# Nanobody mutations against a bacterial putative restriction endonuclease domain-containing protein

The target is a putative restriction endonuclease domain-containing protein from bacteria: MVTETTTTPKSSIIYPESDGQPMADNTKQFRWIVTIQGGIDSLFKDDPNVFVAGDLLWYPVEGNNKLRVAPDVMVAFGRPKGDRGSYLQWKEDNIPPQVVFEVWSPGNTLSEMTKKLEFYQRYGVEEYYLYDPDKIDLVGWIRNENQLTSIETINGWVSPRLGVRFELSEEGLELYRPDGRKFSTYLQVETQRQQAEERANRLAEKLRELGIDPDAM

The starting nanobody, numbered sequentially rather than by an antibody scheme: EVQLVESGGGLVQPGGSLRLSCAASGFTSDEKYSIGWVRRAPGKGEELVARISLAFGATYYADSVKGRFTISADISKNTAYLQMNSLRVEDTAVYYCARREGLLGPSPDNDIWGQGTLVTVSS

A model of the two together, with the target as the first chain:
């Protein structure tokens, strides 16, 4: 008798590390993803058990390689730092990412983003933040039992997991660390570095005019 | 062309309930809009009462109505609803359905307005 149903053995299932989609659709979206991922990773740089990733495929269920999503930024508390090709949850002590960010771009559809919200709700995300940089428009959700519930007042909200404070201004979203310093874009960090270098050079020139060798100090 | 048509206003006693409806036309399911209710009472400015993101169901409520009003949407009917319970005399106003492009954002910039429906709360 021929069986009517066959299943692929779990040990033979391939979990692709790319879905063929670009990390970002435009330069603004990419800068935001980098700013958020980098800022969170920097915030937790001294905690070996906070894993932060950008555009990493997350597979919540063993045996189903079609059930997956790649959050723009994901954070998994309780999982060690280190490189992964994908986030295979059954190899991560079954710990789902608890915080997710999505940066909306003109290439995203409402259907795609609605499916992501349903996915995050179903698979244990505790905090989901969706930012539209073109409209300066932020929506957040916080888990209440088995559902993600919208955050009614997102301006001034403090992430329970991250300790990060969200502020909206005419210039966009600002994210503040617990110490009150804001997340910097890569360009802002480079500008600050250049300004510090220029100040150091001006001081060195002034010392030379006074007959002092700045390199002997 | 997007049009908003309100219904459900009327006269009600304090403590009573009403349900307002806002039927929207000209939307597609792929548009990211929110629908909200703005009220105007005589001698007072505008107050954003409640807003819902159609795509995500995320909601906003003014402090004056929290716990008494519930906004919801039926995407299959392109209709938003405002369930108003425990009504008070100070809720008397003309209620306008309004659309905003974007999710929930801090800005009250509505681009499409309905005609308004009068809600009167008096004994």
């Amino acid at each position: 008798m021929v069986t009517e149903t066959t299943t692929t053995p779990k040990s033979s299932i391939i979990y692709p590390e790319s879905d063929g989609q670009p990390m970002a659709d435009n330069t603004k979206q990419f800068r935001w993803i980098v700013t958020i991922q980098g800022g969170i990773d920097s915030l937790f740089k001294d905690d070996p058990n906070v894993f932060v990733a950008g555009d990493l495929l997350w597979y919540p269920v063993e045996g189903n390689n079609k059930l997956r999503v790649a959050p723009d930024v994901m954070v998994a508390f309780g999982r060690p730092k280190g490189d992964r090709g994908s986030y295979l949850q059954w190899k991560e002590d079954n710990i789902p990412p608890q915080v997710v960010f999505e940066v909306w771009s003109p290439g995203n559809t409402l259907s795609e983003m609605t499916k992501k919200l349903e996915f995050y709700q179903r698979y244990g995300v505790e905090e989901y933040y969706l930012y539209d940089p073109d409209k300066i428009d932020l929506v957040g959700w916080i888990r209440n039992e088995n559902q993600l519930t919208s955050i009614e007042t997102i301006n001034g909200w403090v992430s329970p997991r991250l300790g990060v404070r969200f502020e909206l201004s005419e210039e966009g979203l600002e994210l503040y660390r617990p110490d009150g310093r804001k997340f910097s874009t890569y360009l802002q960090v480079e500008t600050q570095r250049q300004q510090a270098e220029e100040r150091a050079n001006r001081l060195a020139e002034k010392l030379r005019e006074l007959g002092i060798d700045p390199d002997a100090m | 062309e997007v049009q908003l048509v309100e219904s459900g206003g009327g006269l009600v006693q304090p403590g009573g309930s009403l349900r307002l409806s806002c039927a929207a036309s000209g939307f597609t399911s792929d548009e990211k809009y929110s629908i909200g209710w703005v009220r105007r009472a005589p001698g007072k400015g505008e107050e954003l009462v409640a807003r819902i993101s159609l795509a995500f169901g995320a909601t906003y409520y003014a402090d004056s109505v929290k716990g008494r009003f519930t906004i919801s949407a039926d995407i299959s009917k392109n209709t938003a609803y405002l369930q108003m319970n425990s009504l008070r005399v100070e809720d008397t106003a003309v209620y306008y359905c309004a659309r905003r492009e974007g999710l929930l954002g801090p800005s009250p910039d509505n681009d499409i307005w309905g005609q308004g429906t009068l809600v009167t709360v008096s004994s």

Every structure and binding outcome described here is a computational prediction, not a measurement.

## Round 1: K32V

What happens when the binder's Lys32, in CDR1, becomes valine?

Prediction: The variant ranks about the same, and the starting design remains the running best. Lys32 rests against target Trp104 and forms a salt bridge with target Asp132. Valine gives up the bridge but touches target Trp104 and Leu110, while binder Phe56 reaches target Thr114. The added packing may offset the lost charge pair.

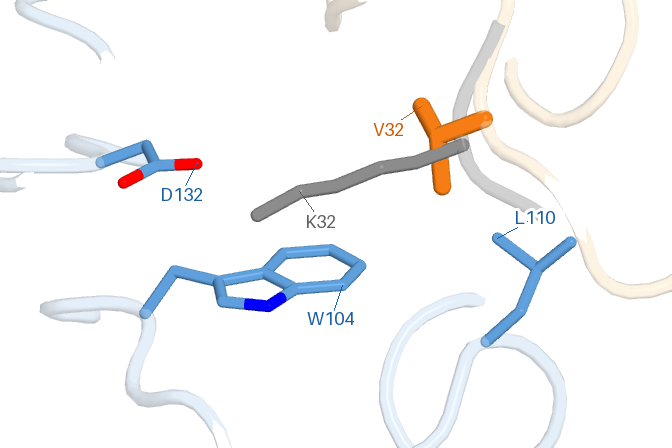
K32V, with the old side chain in gray, the new one in orange, and target Trp104, Leu110 and Asp132 in blue. These views use one predicted model apiece and draw its polar contacts as dashes; a bond that most other predictions lack is treated as absent in the text.

## Round 2: S107R

How does arginine fare in place of the binder's Ser107, in CDR3?

Prediction: Predicted affinity is higher, and S107R joins the running best. Serine has no consistent partner, whereas the longer arginine lies against target Ile136. Nearby, binder Glu101 gains a backbone hydrogen bond to target Lys135, binder Pro106 meets target Ser169, and binder Leu104 moves its backbone hydrogen bond from target Asp137 to Leu138. The benefit may therefore be spread along the loop.

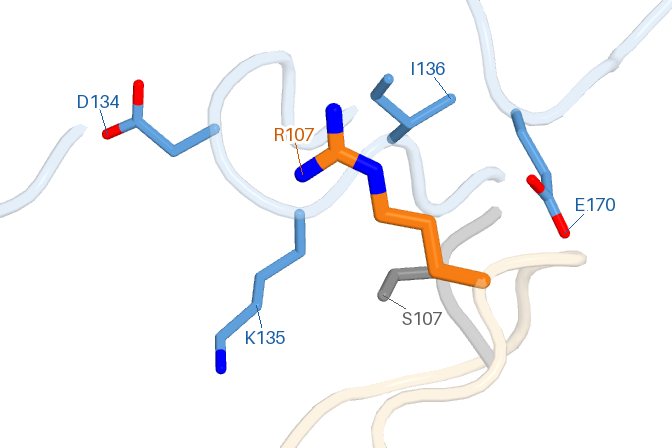
S107R near target Asp134, Lys135, Ile136 and Glu170, with the old binder overlaid on the new pose.

## Round 3: L104K

What if the binder's Leu104, also in CDR3, becomes lysine?

Prediction: This design ranks far worse, so leucine stays. Leu104 sits against target Val139 and pairs its backbone with that of target Leu138. With lysine, the binder cannot be placed reliably. A plausible cause is the cost of burying a charge against this nonpolar patch.

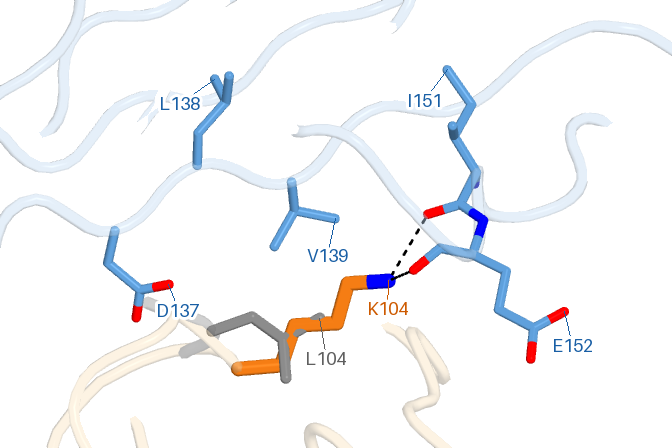
L104K with target Asp137, Leu138, Val139, Ile151 and Glu152.

## Round 4: L104V

How does valine compare with leucine at binder position 104?

Prediction: It ranks better and is carried forward. Valine only grazes target Asp137 and Val139, without leucine's backbone bond to target Leu138, while binder Asp109 gains a salt bridge with target Lys135. A smaller nonpolar side chain may let the loop settle more favorably, though its own contacts do not explain the gain.

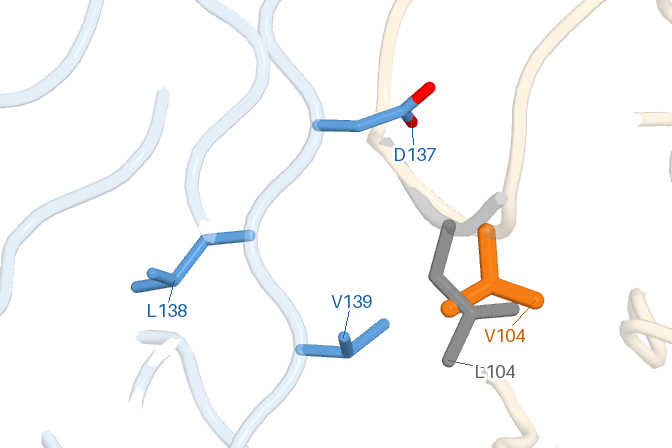
L104V beside target Asp137, Leu138 and Val139.

## Round 5: E101I

What follows from replacing the binder's Glu101, in CDR3, with isoleucine?

Prediction: Predicted affinity is essentially unchanged, and the running best keeps glutamate. Both residues make a backbone hydrogen bond to target Lys135. That bond needs no acidic side chain, which may explain why the swap is tolerated in this design.

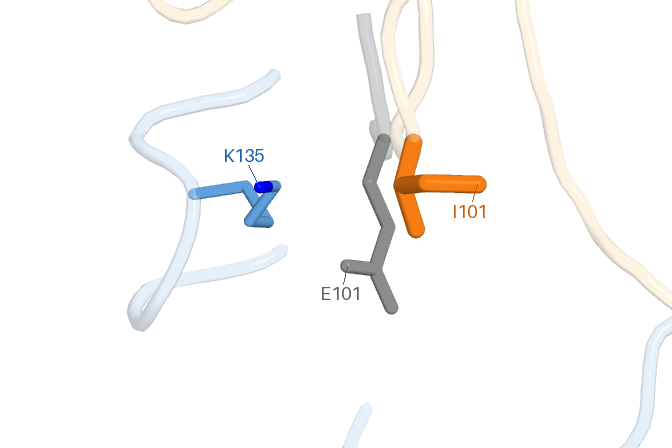
E101I next to target Lys135.

## Round 6: D109Q

What is the effect of glutamine in place of the binder's CDR3 residue Asp109?

Prediction: Predicted affinity is lower, and the mutation is dropped. Asp109 forms a salt bridge with target Lys135, while neutral glutamine finds no lasting contact. Binder Glu101 also loses its bond to that lysine, and binder Pro108 leaves target Glu170. The charge pair probably helps steady this stretch of the loop.

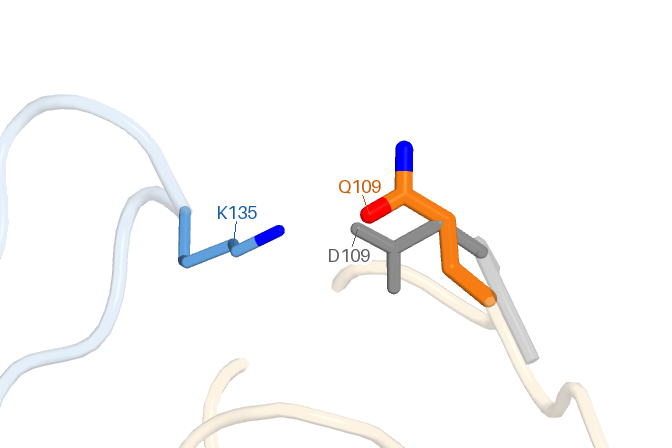
D109Q with target Lys135.

## Round 7: L103N

How does the binder respond when Leu103, in CDR3, becomes asparagine?

Prediction: It ranks far worse, and leucine is retained. Both residues touch target Asp137 and Val139 and make a backbone hydrogen bond to that aspartate. Elsewhere, however, binder Lys32 loses target Trp104 and Asp132, and binder Glu101 loses its bond to target Lys135. A polar amide may be a poor match for this partly hydrophobic site, even with the same neighbors.

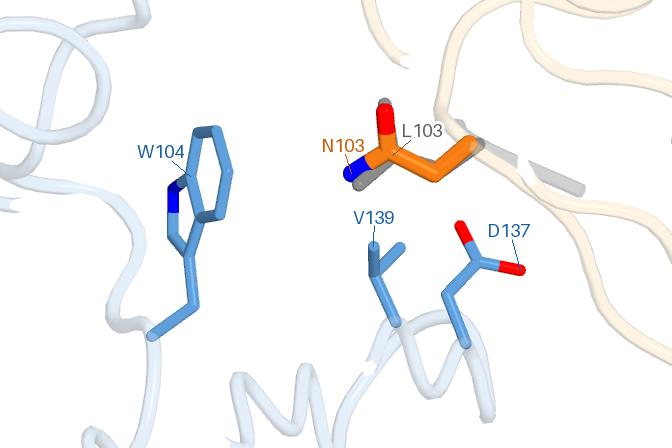
L103N among target Trp104, Asp137 and Val139.

## Round 8: A58G

What does changing the binder's Ala58, in CDR2, to glycine do?

Prediction: The ranking holds roughly level, so alanine stays. Its methyl group contacts target Val139, whereas glycine makes a backbone hydrogen bond to target Ser150. Binder Phe56 and Thr59 gain backbone bonds to target Ser150 and Glu152, respectively, and binder Val104 settles against target Val139. Binder Tyr61 loses its contact with target Glu152. The gains seem to be balanced by lost packing and perhaps by glycine's flexibility.

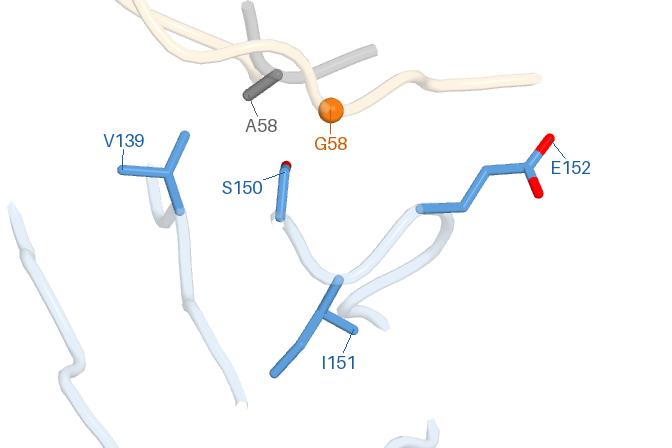
A58G near target Val139, Ser150, Ile151 and Glu152.

## Round 9: L103P

What if proline takes the place of the binder's Leu103?

Prediction: Predicted affinity is far lower, leaving the running best unchanged. Leucine touches target Asp137 and Val139 and bonds to the aspartate through its backbone; the proline variant has no dependable pose. Proline lacks a backbone NH and restricts the chain's shape, so it probably disrupts both bonding and packing.

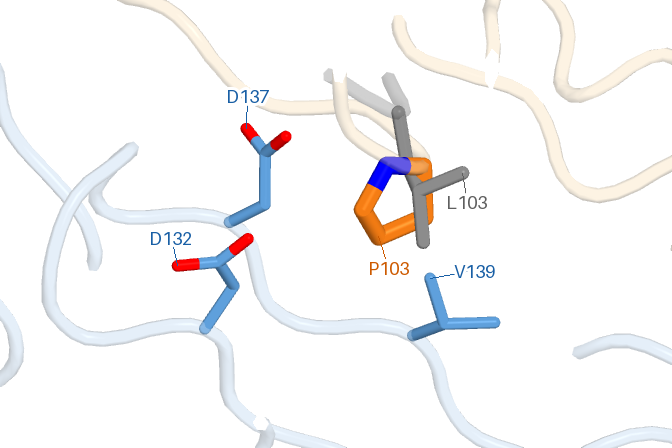
L103P with target Asp132, Asp137 and Val139.

## Round 10: N110F

How does phenylalanine fare in place of the binder's Asn110, in CDR3?

Prediction: The variant ranks far better and becomes the running best. Neither residue makes a stable contact with the target. Binder Arg51 gains a salt bridge with target Asp137, while binder Lys32 releases target Trp104 and Asp132, and binder Tyr61 leaves target Glu152. The ring may act indirectly by shaping CDR3, but the contacts do not explain so large a gain.

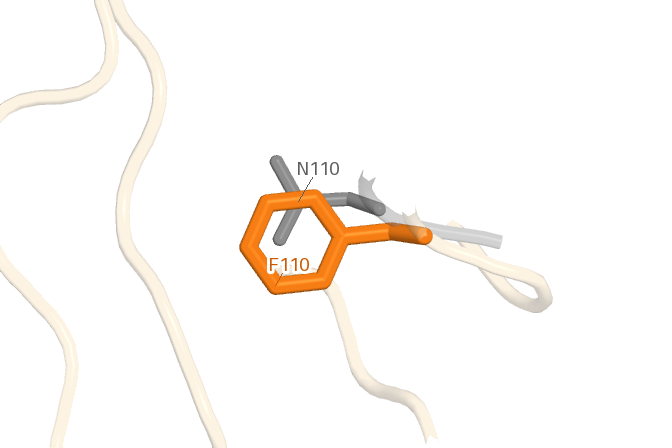
N110F, with no target residue close enough to be drawn.

## Round 11: P106I

What happens when the binder's Pro106, in CDR3, becomes isoleucine?

Prediction: The result ranks far worse and is set aside. Proline lies across target Leu168, Ser169 and Glu170; isoleucine reaches only the first. Binder Lys32 and Phe56 gain packing, but binder Arg51 loses its bridge to target Asp137, and binder Arg100 leaves target Lys135. Binder Val104 also loses the backbone bond to target Leu138 that it makes in the running best. Proline's ring may hold the loop in a shape that supports these contacts.

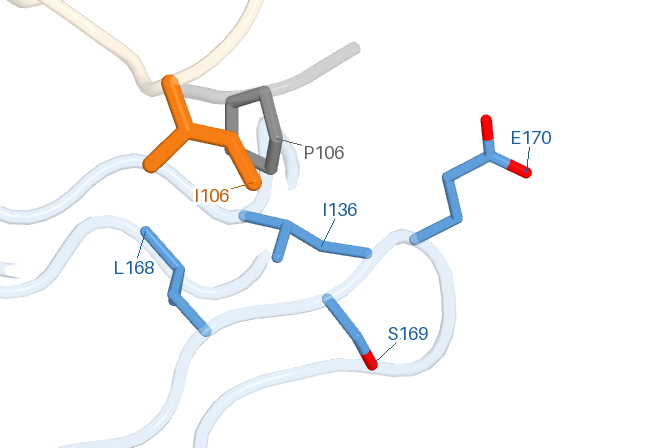
P106I beside target Ile136, Leu168, Ser169 and Glu170.

## Round 12: L103P

How does proline at position 103 fare now that the binder carries Phe110?

Prediction: Again it ranks far worse and is not kept. Leu103 now nestles among target Trp104, Leu130, Asp137 and Val139, still making its backbone bond to the aspartate. Proline yields no reliable placement, suggesting that Phe110 cannot compensate for disturbing this site.

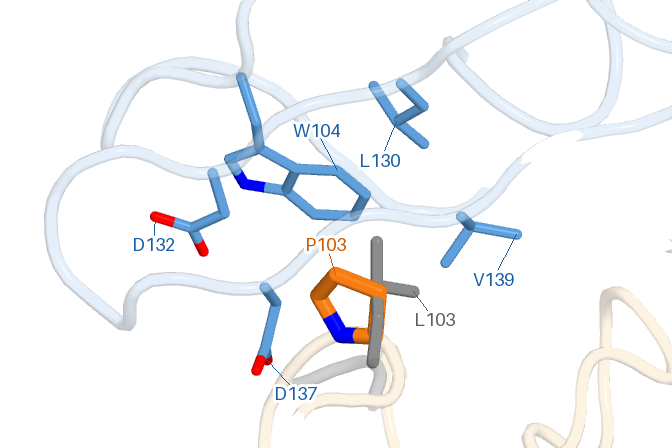
L103P among target Trp104, Leu130, Asp132, Asp137 and Val139.

## Round 13: L103D

What about aspartate in place of the binder's Leu103?

Prediction: Predicted affinity is much lower, so leucine remains. No trustworthy pose emerges. In leucine's place, aspartate would bury a negative charge against target Trp104, Leu130 and Val139, beside the target's acidic Asp137. Together with asparagine and proline, this points to a need for hydrophobic bulk on an ordinary backbone.

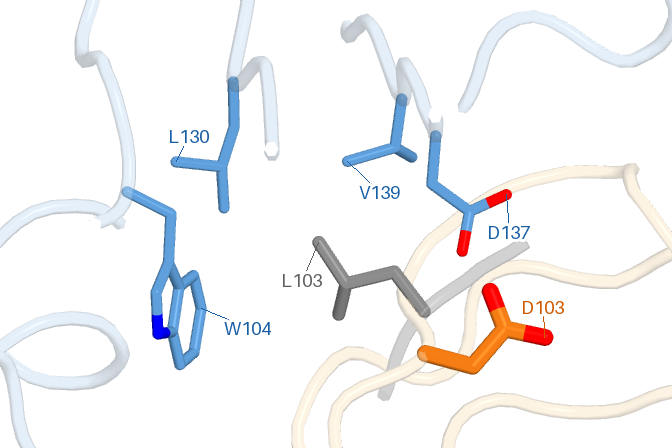
L103D with target Trp104, Leu130, Asp137 and Val139.

## Round 14: E101V

What does valine do in place of the binder's Glu101?

Prediction: The design ranks far worse, and glutamate stays. Glu101 now only brushes target Lys135, yet the valine variant cannot be positioned with confidence. The contacts do not explain this. The similar isoleucine is tolerated in round 5, before N110F, so the effect may depend on the surrounding loop.

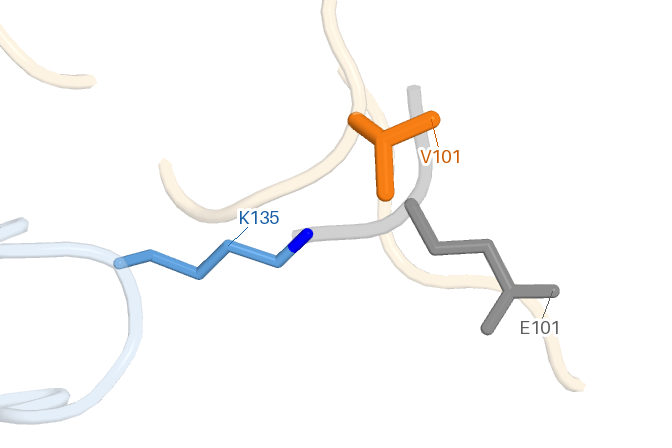
E101V near target Lys135.

## Round 15: P108L

How does leucine compare with the binder's Pro108, in CDR3?

Prediction: The two rank about equally, and the running best keeps proline. Pro108 skims target Glu170, while leucine has no regular partner, so this position appears peripheral. The salt bridge from binder Arg51 to target Asp137 also disappears, suggesting that it is not decisive on its own.

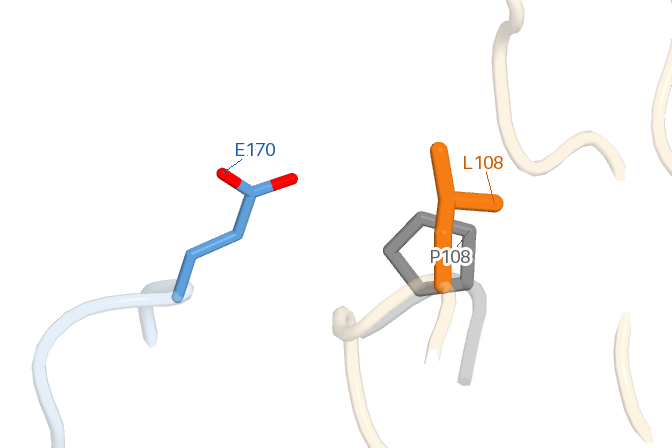
P108L beside target Glu170.

## Round 16: P106Y

What if the binder's Pro106 becomes tyrosine?

Prediction: Predicted affinity is far lower, and the mutation is discarded. Tyrosine keeps proline's contacts with target Leu168 and Ser169 but not Glu170. Binder Arg51, Phe56 and Ala58 lose target Asp137, Leu117 and Val139, respectively. Binder Lys32 and Phe56 pick up target Trp104, and Phe56 also meets target Leu130. As with isoleucine, replacing the compact, rigid ring seems to shift the wider interface.

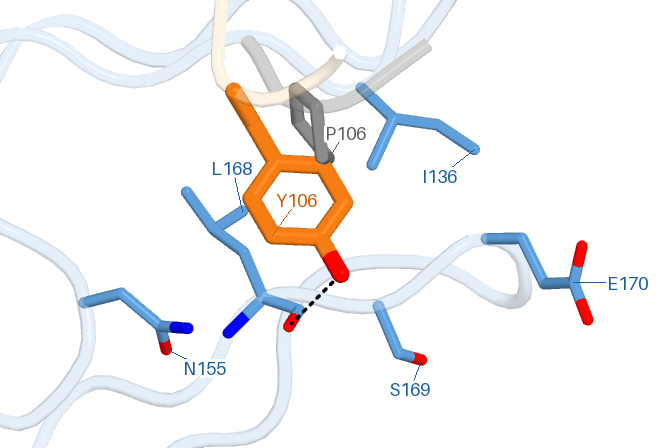
P106Y with target Ile136, Asn155, Leu168, Ser169 and Glu170.

## Which design ranks best overall?

The design from round 10, carrying S107R, L104V and N110F, ranks far better than the start and has a confidently predicted interface.

Its sequence: EVQLVESGGGLVQPGGSLRLSCAASGFTSDEKYSIGWVRRAPGKGEELVARISLAFGATYYADSVKGRFTISADISKNTAYLQMNSLRVEDTAVYYCARREGLVGPRPDFDIWGQGTLVTVSS

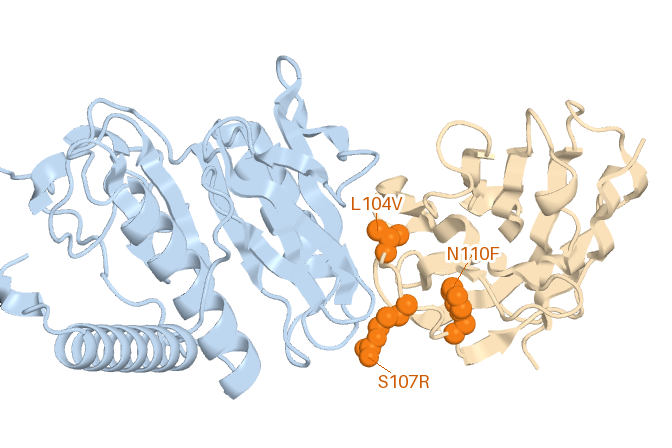
The final complex, with the target in pale blue, the binder in pale orange, and the side chains changed by S107R, L104V and N110F as orange spheres.

## What does this target want from a binder?

The predictions favor a CDR3 whose backbone, at positions 103 to 105, hydrogen-bonds to the target strand at Asp137 and Leu138. Hydrophobic leucine suits binder position 103, against target Trp104, Leu130 and Val139, and small, nonpolar valine suits 104. Binder Pro106 covers target Leu168 to Glu170, while binder Arg107 reaches target Ile136 and Glu170. In the binder, phenylalanine is preferred at 110, apparently indirectly, and aspartate ranks above glutamine at 109.

In the modelled CDR2, aromatic Phe56 lies against target Leu110, Met113, Thr114, Leu117 and Trp141, flanked by binder Ala55 and Ala58. Binder Arg51 and Arg100 both pair with target Asp137. Of these binder positions, only 58 is tested by mutation.

The predictions disfavor asparagine, aspartate or proline at binder position 103, lysine at 104, bulkier replacements for Pro106, and valine at 101, at least alongside Phe110.